# Antibody variants against Burkholderia lata acylphosphatase

An arginine on a helix of Burkholderia lata acylphosphatase stood at the middle of this antibody site, within reach of both variable domains.

Target sequence: MSRNELDERIETYYVRVRGVVQGVGFRHATVREAHALKLRGWVANLEDGTVEAMIQGSGAQIDRMLAWLRHGPPAARVTEVTFEERQTERRFERFQQQ

Starting Fv: VH: QVQLQESGPGLVKPSETLSLTCTVSGFSITLDMWHWVRQAPGKGLEWLGVIGLRGRAYYNTPFTSRLTISVDTSKNQFSLKLSSVTAADTAVYYCARYRESYGFHWGQGTLVTVSS VL: EIVLTQSPDFQSVTPKEKVTITCRASQSVDSYLHWYQQKPDQSPKLLIKHASTLQSGIPSRFSGSGSGTDFTLTINSLEAEDAATYYCQQEDGFLFTFGQGTKLEIK

Modelled complex:
């Protein structure tokens, strides 16, 4: 518990999800999962057919979200998830679909 | 389709390190989080910890000083090391995958006895 | 730090009877509570997810209810094969915990 709780530092990650990920309820499911994990940020479709997200929370919350994004909702077929930490002082107050 | 199988010594002496390996078949270990759970004889289930996609491990509080979980991607395996064991660490040890939609999916379990 | 307390610890039951097992959480876990069945020498098997959703392939005599801190697993018309130990498990937040278990035996 203590080592897990010591990871209370807020981290921010930009995430890109590739595959059959648009038109399959991906963004809606991502919002639902982010709320369950108490993450903040946003998720959006890109014109190239991928999904992008900004996820903000503890390291443990982010790890659970990254694992979920690798699979997505049942109708999705995720082939790649890439992620990069972003240094920002911005704090999101909720998780929204954009 | 995904199978998890625990392996390692069934007998460990007090004060030594308990070491187990979980071999994952049918799924790449790099694509999910992987858990260890144990159950002492006649007792309930106890969650030990998990390792995630970034290689970070998270441990249940009683185990933070004694437990290490690690991954060997070349063998598609993850491992548990529990140091300074006592008889209280005698248990069946399960490796597992967790999904919010299905809960824990367990390996077969392996009994480890801590005894002189 | 979320403690789950099950009741009863043990129950001897007659086939065809209704059985109720409770799980109380030390703080709210919303609906993020699951029920498992474990038979001797087997790994636990998921019965109910998210308090009340029956897992595919589980007989309809099993049902779950509750939210927040108080949860119930019900077996309507117990069958002999239901003799097992039952666990609740929470996943609200990051740390997972299990209840201490409820053992059901056939009278």
């Amino acid at each position: 518990m203590s080592r897990n709780e010591l990871d209370e530092r807020i981290e921010t990650y930009y995430v890109r999800v590739r595959g059959v990920v648009q038109g399959v309820g991906f963004r809606h499911a991502t919002v639902r999962e982010a709320h369950a994990l108490k993450l903040r940020g946003w998720v959006a479709n890109l014109e190239d057919g991928t999904v992008e997200a900004m996820i903000q929370g503890s390291g443990a919350q982010i790890d659970r979200m990254l694992a979920w994004l690798r699979h997505g909702p049942p109708a999705a077929r995720v082939t790649e998830v890439t992620f990069e930490e972003r240094q920002t002082e911005r704090r999101f107050e909720r998780f929204q679909q954009q | 389709q995904v199978q998890l199988q625990e392996s390692g010594p069934g007998l460990v002496k007090p004060s030594e390190t308990l070491s187990l390996t979980c071999t994952v078949s049918g799924f790449s270990i790099t694509l999910d989080m992987w858990h260890w759970v144990r159950q002492a004889p006649g007792k309930g289930l106890e969650w030990l910890g998990v390792i995630g996609l970034r290689g970070r491990a998270y441990y249940n509080t009683p185990f933070t000083s004694r437990l290490t979980i690690s991954v060997d991607t070349s063998k598609n395996q993850f491992s548990l090391k529990l140091s300074s064991v006592t008889a209280a660490d005698t248990a069946v040890y399960y490796c597992a995958r967790y999904r919010e939609s299905y809960g824990f999916h367990w390996g077969q379990g392996t009994l480890v006895t801590v005894s002189s | 730090e979320i403690v789950l307390t099950q009741s009863p610890d043990f129950q001897s039951v007659t086939p065809k009877e209704k059985v109720t097992i409770t799980c109380r959480a030390s703080q709210s876990v919303d609906s993020y509570l699951h029920w498992y069945q474990q038979k001797p020498d087997q790994s636990p098997k998921l019965l109910i997810k998210h308090a009340s959703t029956l897992q595919s392939g589980i007989p309809s005599r099993f049902s779950g209810s509750g939210s927040g801190t108080d949860f119930t697993l019900t077996i309507n018309s117990l069958e002999a094969e239901d003799a097992a130990t039952y666990y609740c498990q929470q996943e609200d937040g990051f740390l997972f915990t299990f209840g201490q278990g409820t053992k059901l035996e056939i009278k």

None of these antibodies was made or assayed; all structures and effects on binding are predictions. Numbering runs sequentially along each chain, with H: and L: marking the heavy and light chains and target residues left unprefixed.

That arginine, Arg64, initially met H:Met33, L:Glu91, L:Gly93 and L:Phe96. CDR-H2 lay across the same helix and reached the strand residues Glu11, Tyr13 and Phe83, while CDR-L1 faced Ala36 on the neighbouring helix. Each mutant was built on, and compared with, the best variant so far, called the working design.

1. H:Arg54His/H:Arg56Leu/H:Tyr59Trp/L:Leu95Trp was predicted to be severely damaging. Both arginines had formed salt bridges with Glu11, and H:Arg54 had also engaged Asp63 and Tyr13. Losing that charge pairing was a plausible cause, but the mutant could not be placed reliably enough to read its contacts.

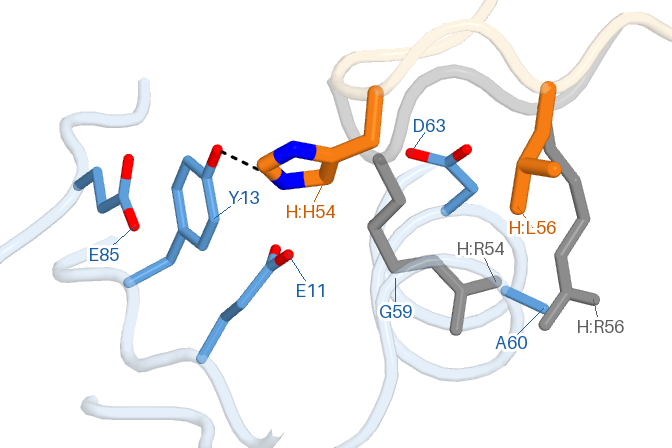
H:Arg54His/H:Arg56Leu near Glu11, Tyr13 and Asp63, with the old binder overlaid on the new pose, old side chains gray, new ones orange and target residues blue. These views use one predicted model apiece and draw its polar contacts as dashes; the text goes by what most predictions agree on, which may be fewer bonds.

2. H:Ser101Pro/L:Asp30Gly/L:Tyr32Arg/L:Glu91Gly was expected to be a stronger binder and became the working design. L:Arg32 kept the tyrosine's contact with Ala36 and added a salt bridge to the target's Glu33. L:Gly91 exchanged a salt bridge with Arg64 for a backbone hydrogen bond. The other swaps made no lasting contact, although they may have influenced loop shape.

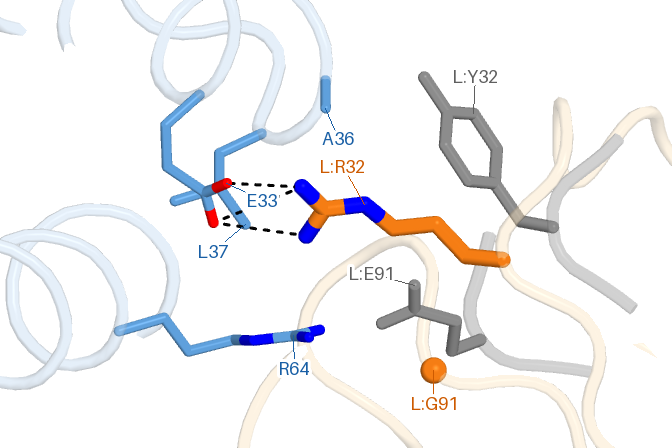
L:Tyr32Arg/L:Glu91Gly beside the target's Glu33, Ala36 and Arg64.

3. H:Met33Glu/H:Tyr98Phe/H:Arg99Asp gave what was expected to be a much weaker binder. In CDR-H1, methionine had lain across Asp63, Arg64 and Ala67; glutamate paired with Arg64 but left Asp63. In CDR-H3, H:Asp99 hydrogen-bonded to His71 and H:Phe98 stayed peripheral. The new polar bonds may not have repaid the cost of stripping water from carboxylates.

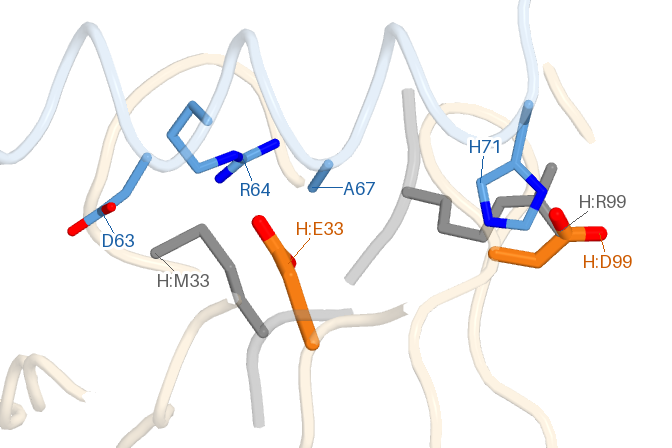
H:Met33Glu/H:Arg99Asp with Asp63, Arg64, Ala67 and His71.

4. H:Gly52Asn/H:Tyr58Lys/L:Gly93Trp was predicted to be highly damaging. H:Tyr58 had hydrogen-bonded to Asp63 and the backbone of Gly59 and Ala60, whereas lysine found no stable partner. The antibody adopted a different pose, with H:Asn52 bonding to Asp63 and L:Trp93 against Ala67, Trp68 and His71. These contacts apparently could not replace the original seating.

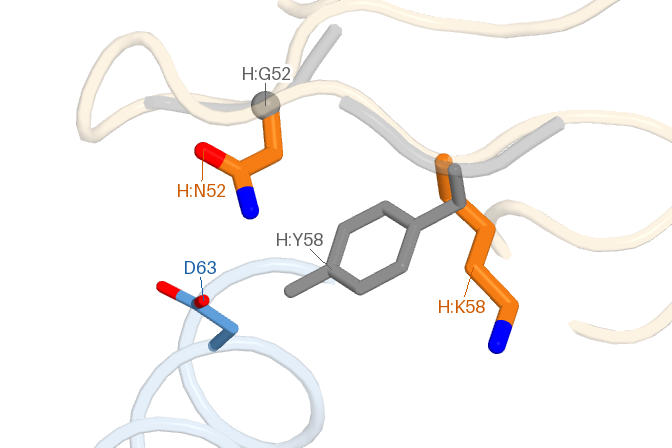
H:Tyr58Lys/H:Gly52Asn near Asp63, with the old binder overlaid on the new pose.

5. With H:Arg99His/L:Gly91Tyr/L:Phe96Lys, a far weaker binder was expected. The first two swaps preserved contacts with His71 and Arg64, respectively. Lysine, however, put a positive charge beside Arg64 where an aromatic ring had rested, and H:Met33 lost Asp63 and Arg64. Repulsion probably contributed.

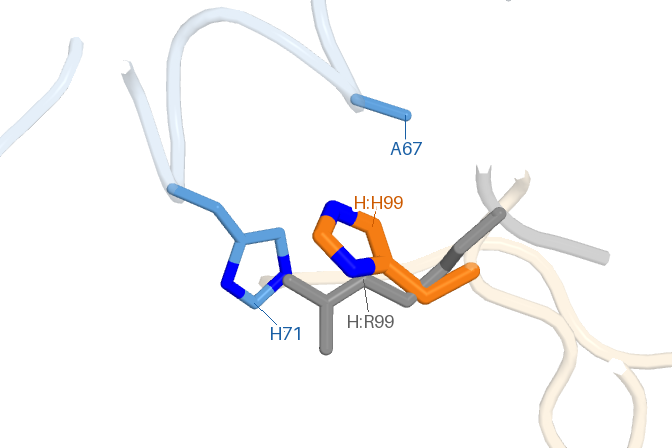
H:Arg99His beside Ala67 and His71.

6. H:Met33Pro/H:Arg99Leu/L:Gly93Tyr was predicted to be tolerated, without gain, and was not kept. Proline and leucine only grazed the helix, but L:Tyr93 settled against Trp68 and His71, and in the shifted pose H:Asp32 paired with Arg70. Gains and losses seemed to cancel.

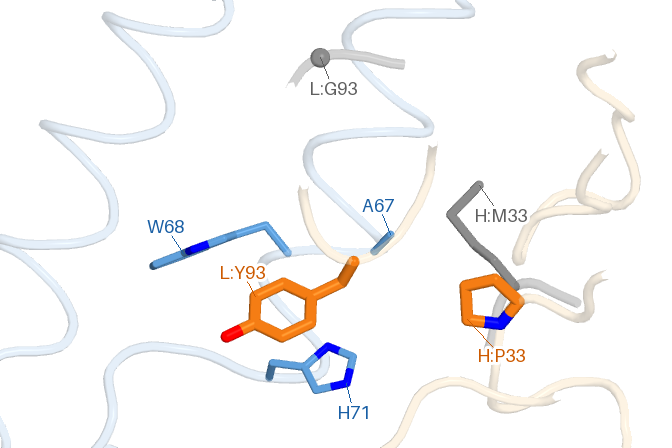
H:Met33Pro/L:Gly93Tyr near Ala67, Trp68 and His71, with the old binder overlaid on the new pose.

7. The prediction for H:Leu31Ile/H:Met33Glu/H:Leu53Ile/H:Tyr98Leu was strongly damaging. H:Ile31 retained Arg70, H:Glu33 paired with Arg64, H:Ile53 traded Ala67 for Phe83, and H:Leu98 remained marginal. Nearby, H:Tyr58 lost its hydrogen bonds to Gly59 and Asp63, suggesting that part of the cost arose away from the swapped positions.

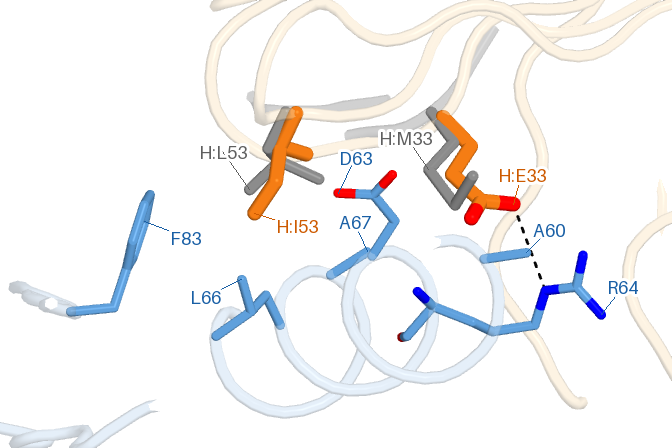
H:Met33Glu/H:Leu53Ile among Arg64, Leu66, Ala67 and Phe83.

8. H:Leu31Ile/L:Arg32Tyr/L:Gly91Glu was expected to be a much weaker binder. Restoring these starting light-chain residues recovered the salt bridge to Arg64 but removed the one to the target's Glu33, and L:Phe96 left Arg64. Since H:Ile31 kept Arg70 and added His71, the reversions were the likelier cause.

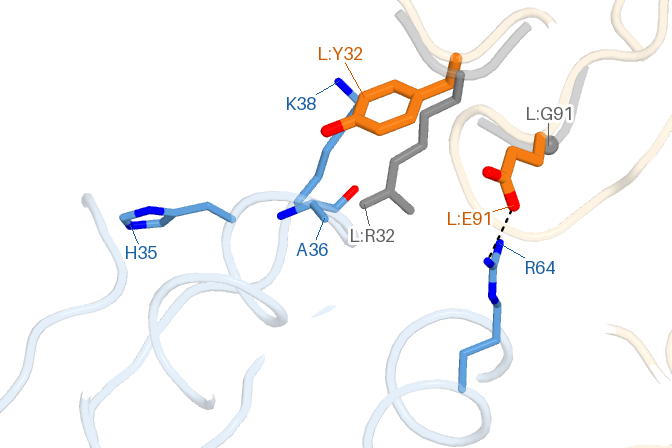
L:Arg32Tyr/L:Gly91Glu near Ala36, Lys38 and Arg64, with the old binder overlaid on the new pose.

9. H:Leu31Ile/H:Met33Glu/L:Phe96Met was predicted to be slightly advantageous and was carried forward. H:Ile31 stayed against Arg70, and H:Glu33 formed a salt bridge with Arg64. L:Met96 only brushed that arginine, but L:Phe94 gained contact with it and Asp63. The glutamate had also appeared in mutants 3 and 7, so those outcomes probably depended on the accompanying swaps.

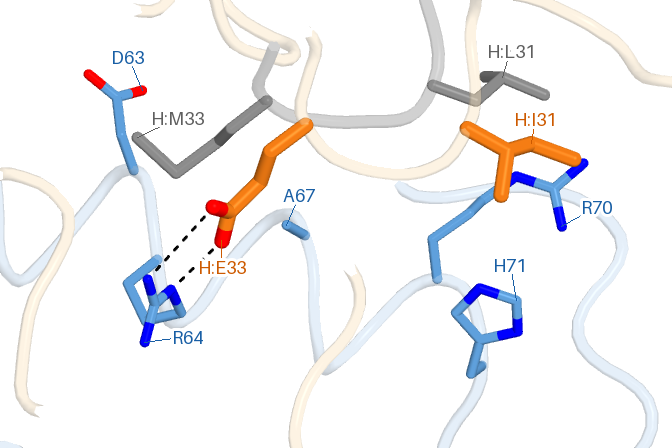
H:Met33Glu/H:Leu31Ile along Arg64, Ala67, Arg70 and His71.

10. H:Arg99Tyr/H:Glu100Tyr/L:Gly91Asp/L:Gly93Asn was expected to yield a weaker binder. H:Tyr99 kept His71, H:Tyr100 reached the target's Glu33, Arg64 and Trp68, and L:Asp91 paired with Arg64. Against these gains, L:Asn93 lost the glycine's backbone bond to Arg64, and H:Tyr58 no longer rested on Gly59 and Asp63, which may have mattered more.

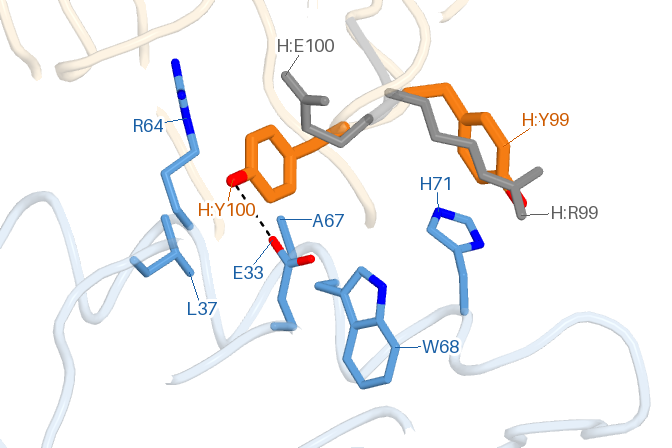
H:Glu100Tyr/H:Arg99Tyr with the target's Glu33, Arg64, Trp68 and His71.

11. H:Arg54Met/H:Ala57Gln/L:Met96Arg was predicted to be very damaging. H:Met54 preserved nonpolar contact with Tyr13, Leu66 and Phe83 but could not pair with Glu11 or Asp63. L:Arg96 brought like charge against Arg64, which lost its salt bridge to H:Glu33. Either disruption could have outweighed the new bonds from H:Gln57 to the backbone of Arg3 and Asn4.

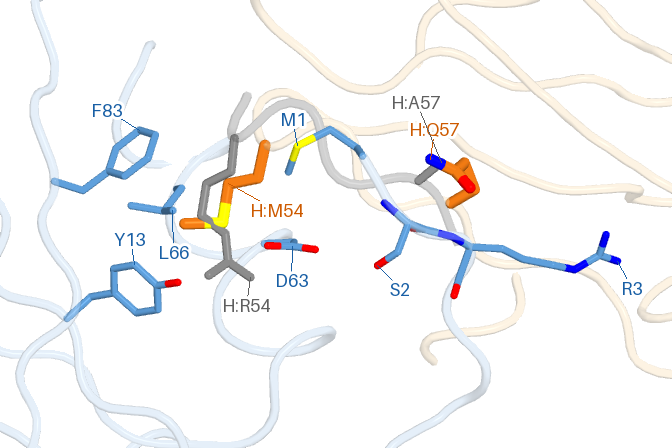
H:Arg54Met/H:Ala57Gln near Arg3, Tyr13, Asp63 and Phe83.

12. H:Glu33Met/L:Leu95Pro/L:Met96Phe, predicted to be advantageous, became the working design. H:Met33 again spanned Asp63, Arg64 and Ala67, and L:Phe96 returned to Arg64. L:Pro95 scarcely reached Leu6, although H:Tyr58 now leaned on that residue. Proline may have steadied CDR-L3, but its effect was not isolated.

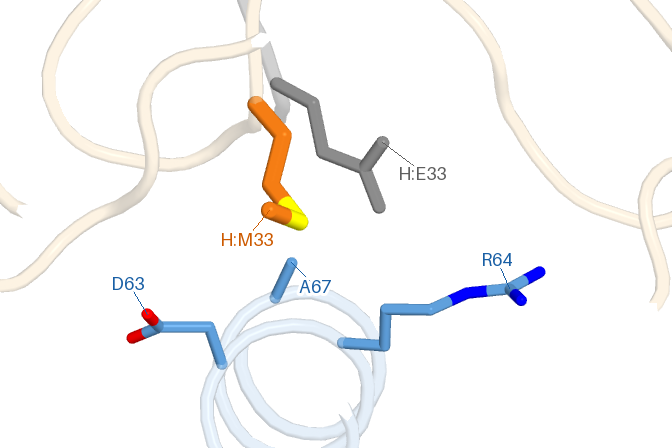
H:Glu33Met against Asp63, Arg64 and Ala67.

13. For H:Ile31Leu/H:Met33Gln/H:Arg99Asp/L:Arg32Tyr, the expectation was a weaker binder. H:Leu31 held on to Arg70, but H:Gln33 lost Asp63 and H:Asp99 lost His71. L:Tyr32 touched Ala36 without replacing the salt bridge to the target's Glu33, echoing mutant 8.

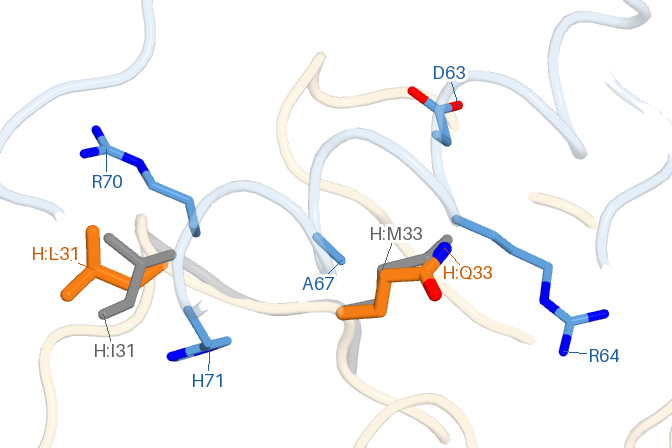
H:Met33Gln/H:Ile31Leu beside Asp63, Arg64, Arg70 and His71.

14. H:Arg54Phe/H:Arg56Asn/H:Arg97His/L:Asp92Leu was predicted to be severely damaging. Phenylalanine fitted against Tyr13, Leu66 and Phe83, L:Leu92 reached Ala36, and H:His97 made no lasting contact. The salt bridges to Glu11, Asp63 and Lys38 were gone, and nonpolar contact seemed a poor substitute.

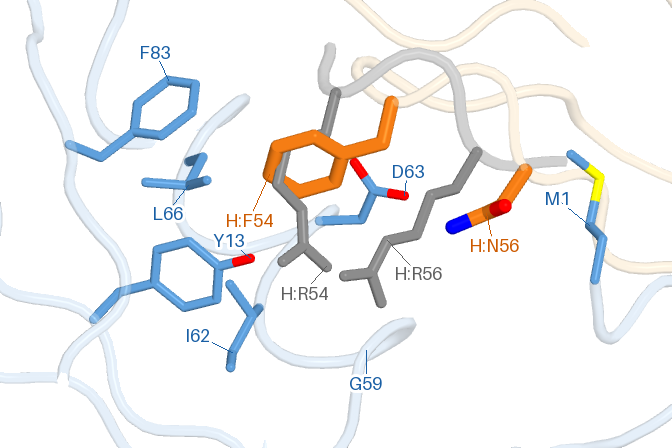
H:Arg54Phe/H:Arg56Asn among Met1, Tyr13, Asp63 and Phe83.

15. H:Ile31Asp/H:Arg54Trp/L:Gly91Gln was expected to be a weaker binder. H:Asp31 gained a salt bridge with Arg70, and L:Gln91 kept the backbone bond to Arg64. Tryptophan covered Leu66 and Phe83 but abandoned the polar network of H:Arg54, the most likely source of the loss.

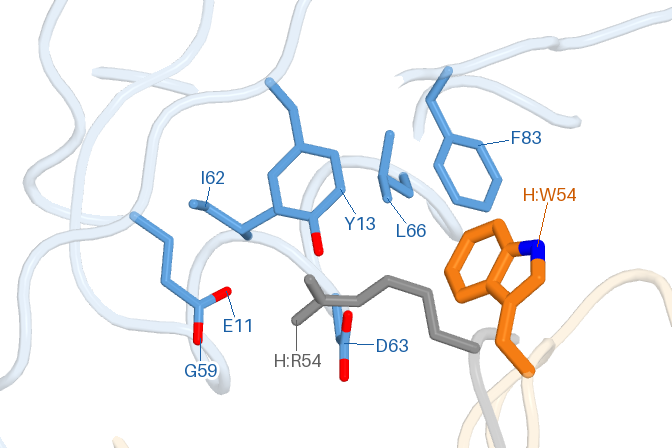
H:Arg54Trp with Glu11, Asp63, Leu66 and Phe83.

16. H:Arg56Tyr/L:Asp92Tyr/L:Gly93Trp was predicted to be roughly neutral, leaving the working design unchanged. H:Tyr56 gave up Glu11 for Met1, L:Tyr92 held Lys38 by a hydrogen bond instead of a salt bridge, and L:Trp93 lay against Leu37, Lys38 and Gln61. These outer salt bridges appeared replaceable when H:Arg54 remained and new contacts formed.

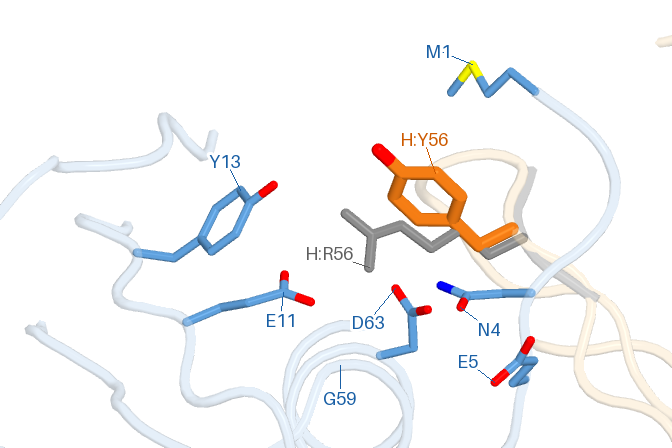
H:Arg56Tyr near Met1, Glu5 and Glu11.

The best design overall was mutant 12, expected to be a far stronger binder than the start. It carried H:Leu31Ile/H:Ser101Pro/L:Asp30Gly/L:Tyr32Arg/L:Glu91Gly/L:Leu95Pro.

Final Fv: VH: QVQLQESGPGLVKPSETLSLTCTVSGFSITIDMWHWVRQAPGKGLEWLGVIGLRGRAYYNTPFTSRLTISVDTSKNQFSLKLSSVTAADTAVYYCARYREPYGFHWGQGTLVTVSS VL: EIVLTQSPDFQSVTPKEKVTITCRASQSVGSRLHWYQQKPDQSPKLLIKHASTLQSGIPSRFSGSGSGTDFTLTINSLEAEDAATYYCQQGDGFPFTFGQGTKLEIK

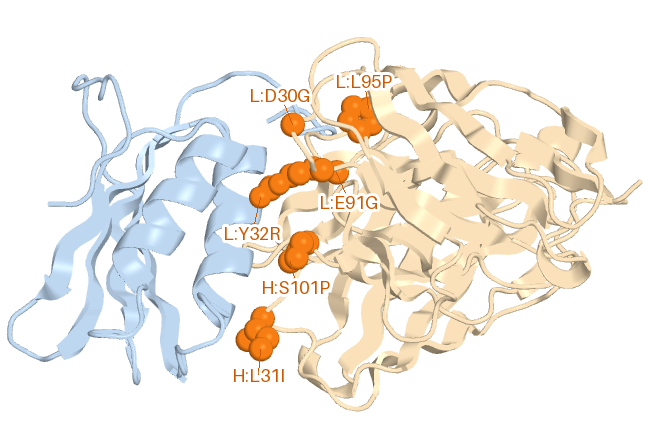
The final complex, with the target pale blue, the binder pale orange and side chains that differ from the start as orange spheres.

The predictions favored an interface built around H:Arg54, whose charged tip paired with Glu11 and Asp63 while the side chain lay against Tyr13, Ile62, Leu66 and Phe83. Every mutant replacing it fared worse, though none changed it alone. Next to it, H:Tyr58 supplied a ring and a hydroxyl suited to the start of the helix, and H:Leu53 and H:Ile31 offered aliphatic contact further along.

Around Arg64, the favored arrangement was uncharged: H:Met33, L:Phe94 and L:Phe96, supported by CDR-L3 backbone hydrogen bonds. L:Arg32 facing the target's Glu33 was preferred together with a small L:Gly91. The predictions argued against positive charge at L:96, dislodging H:Tyr58, and assuming that an added salt bridge to Arg64 would strengthen binding.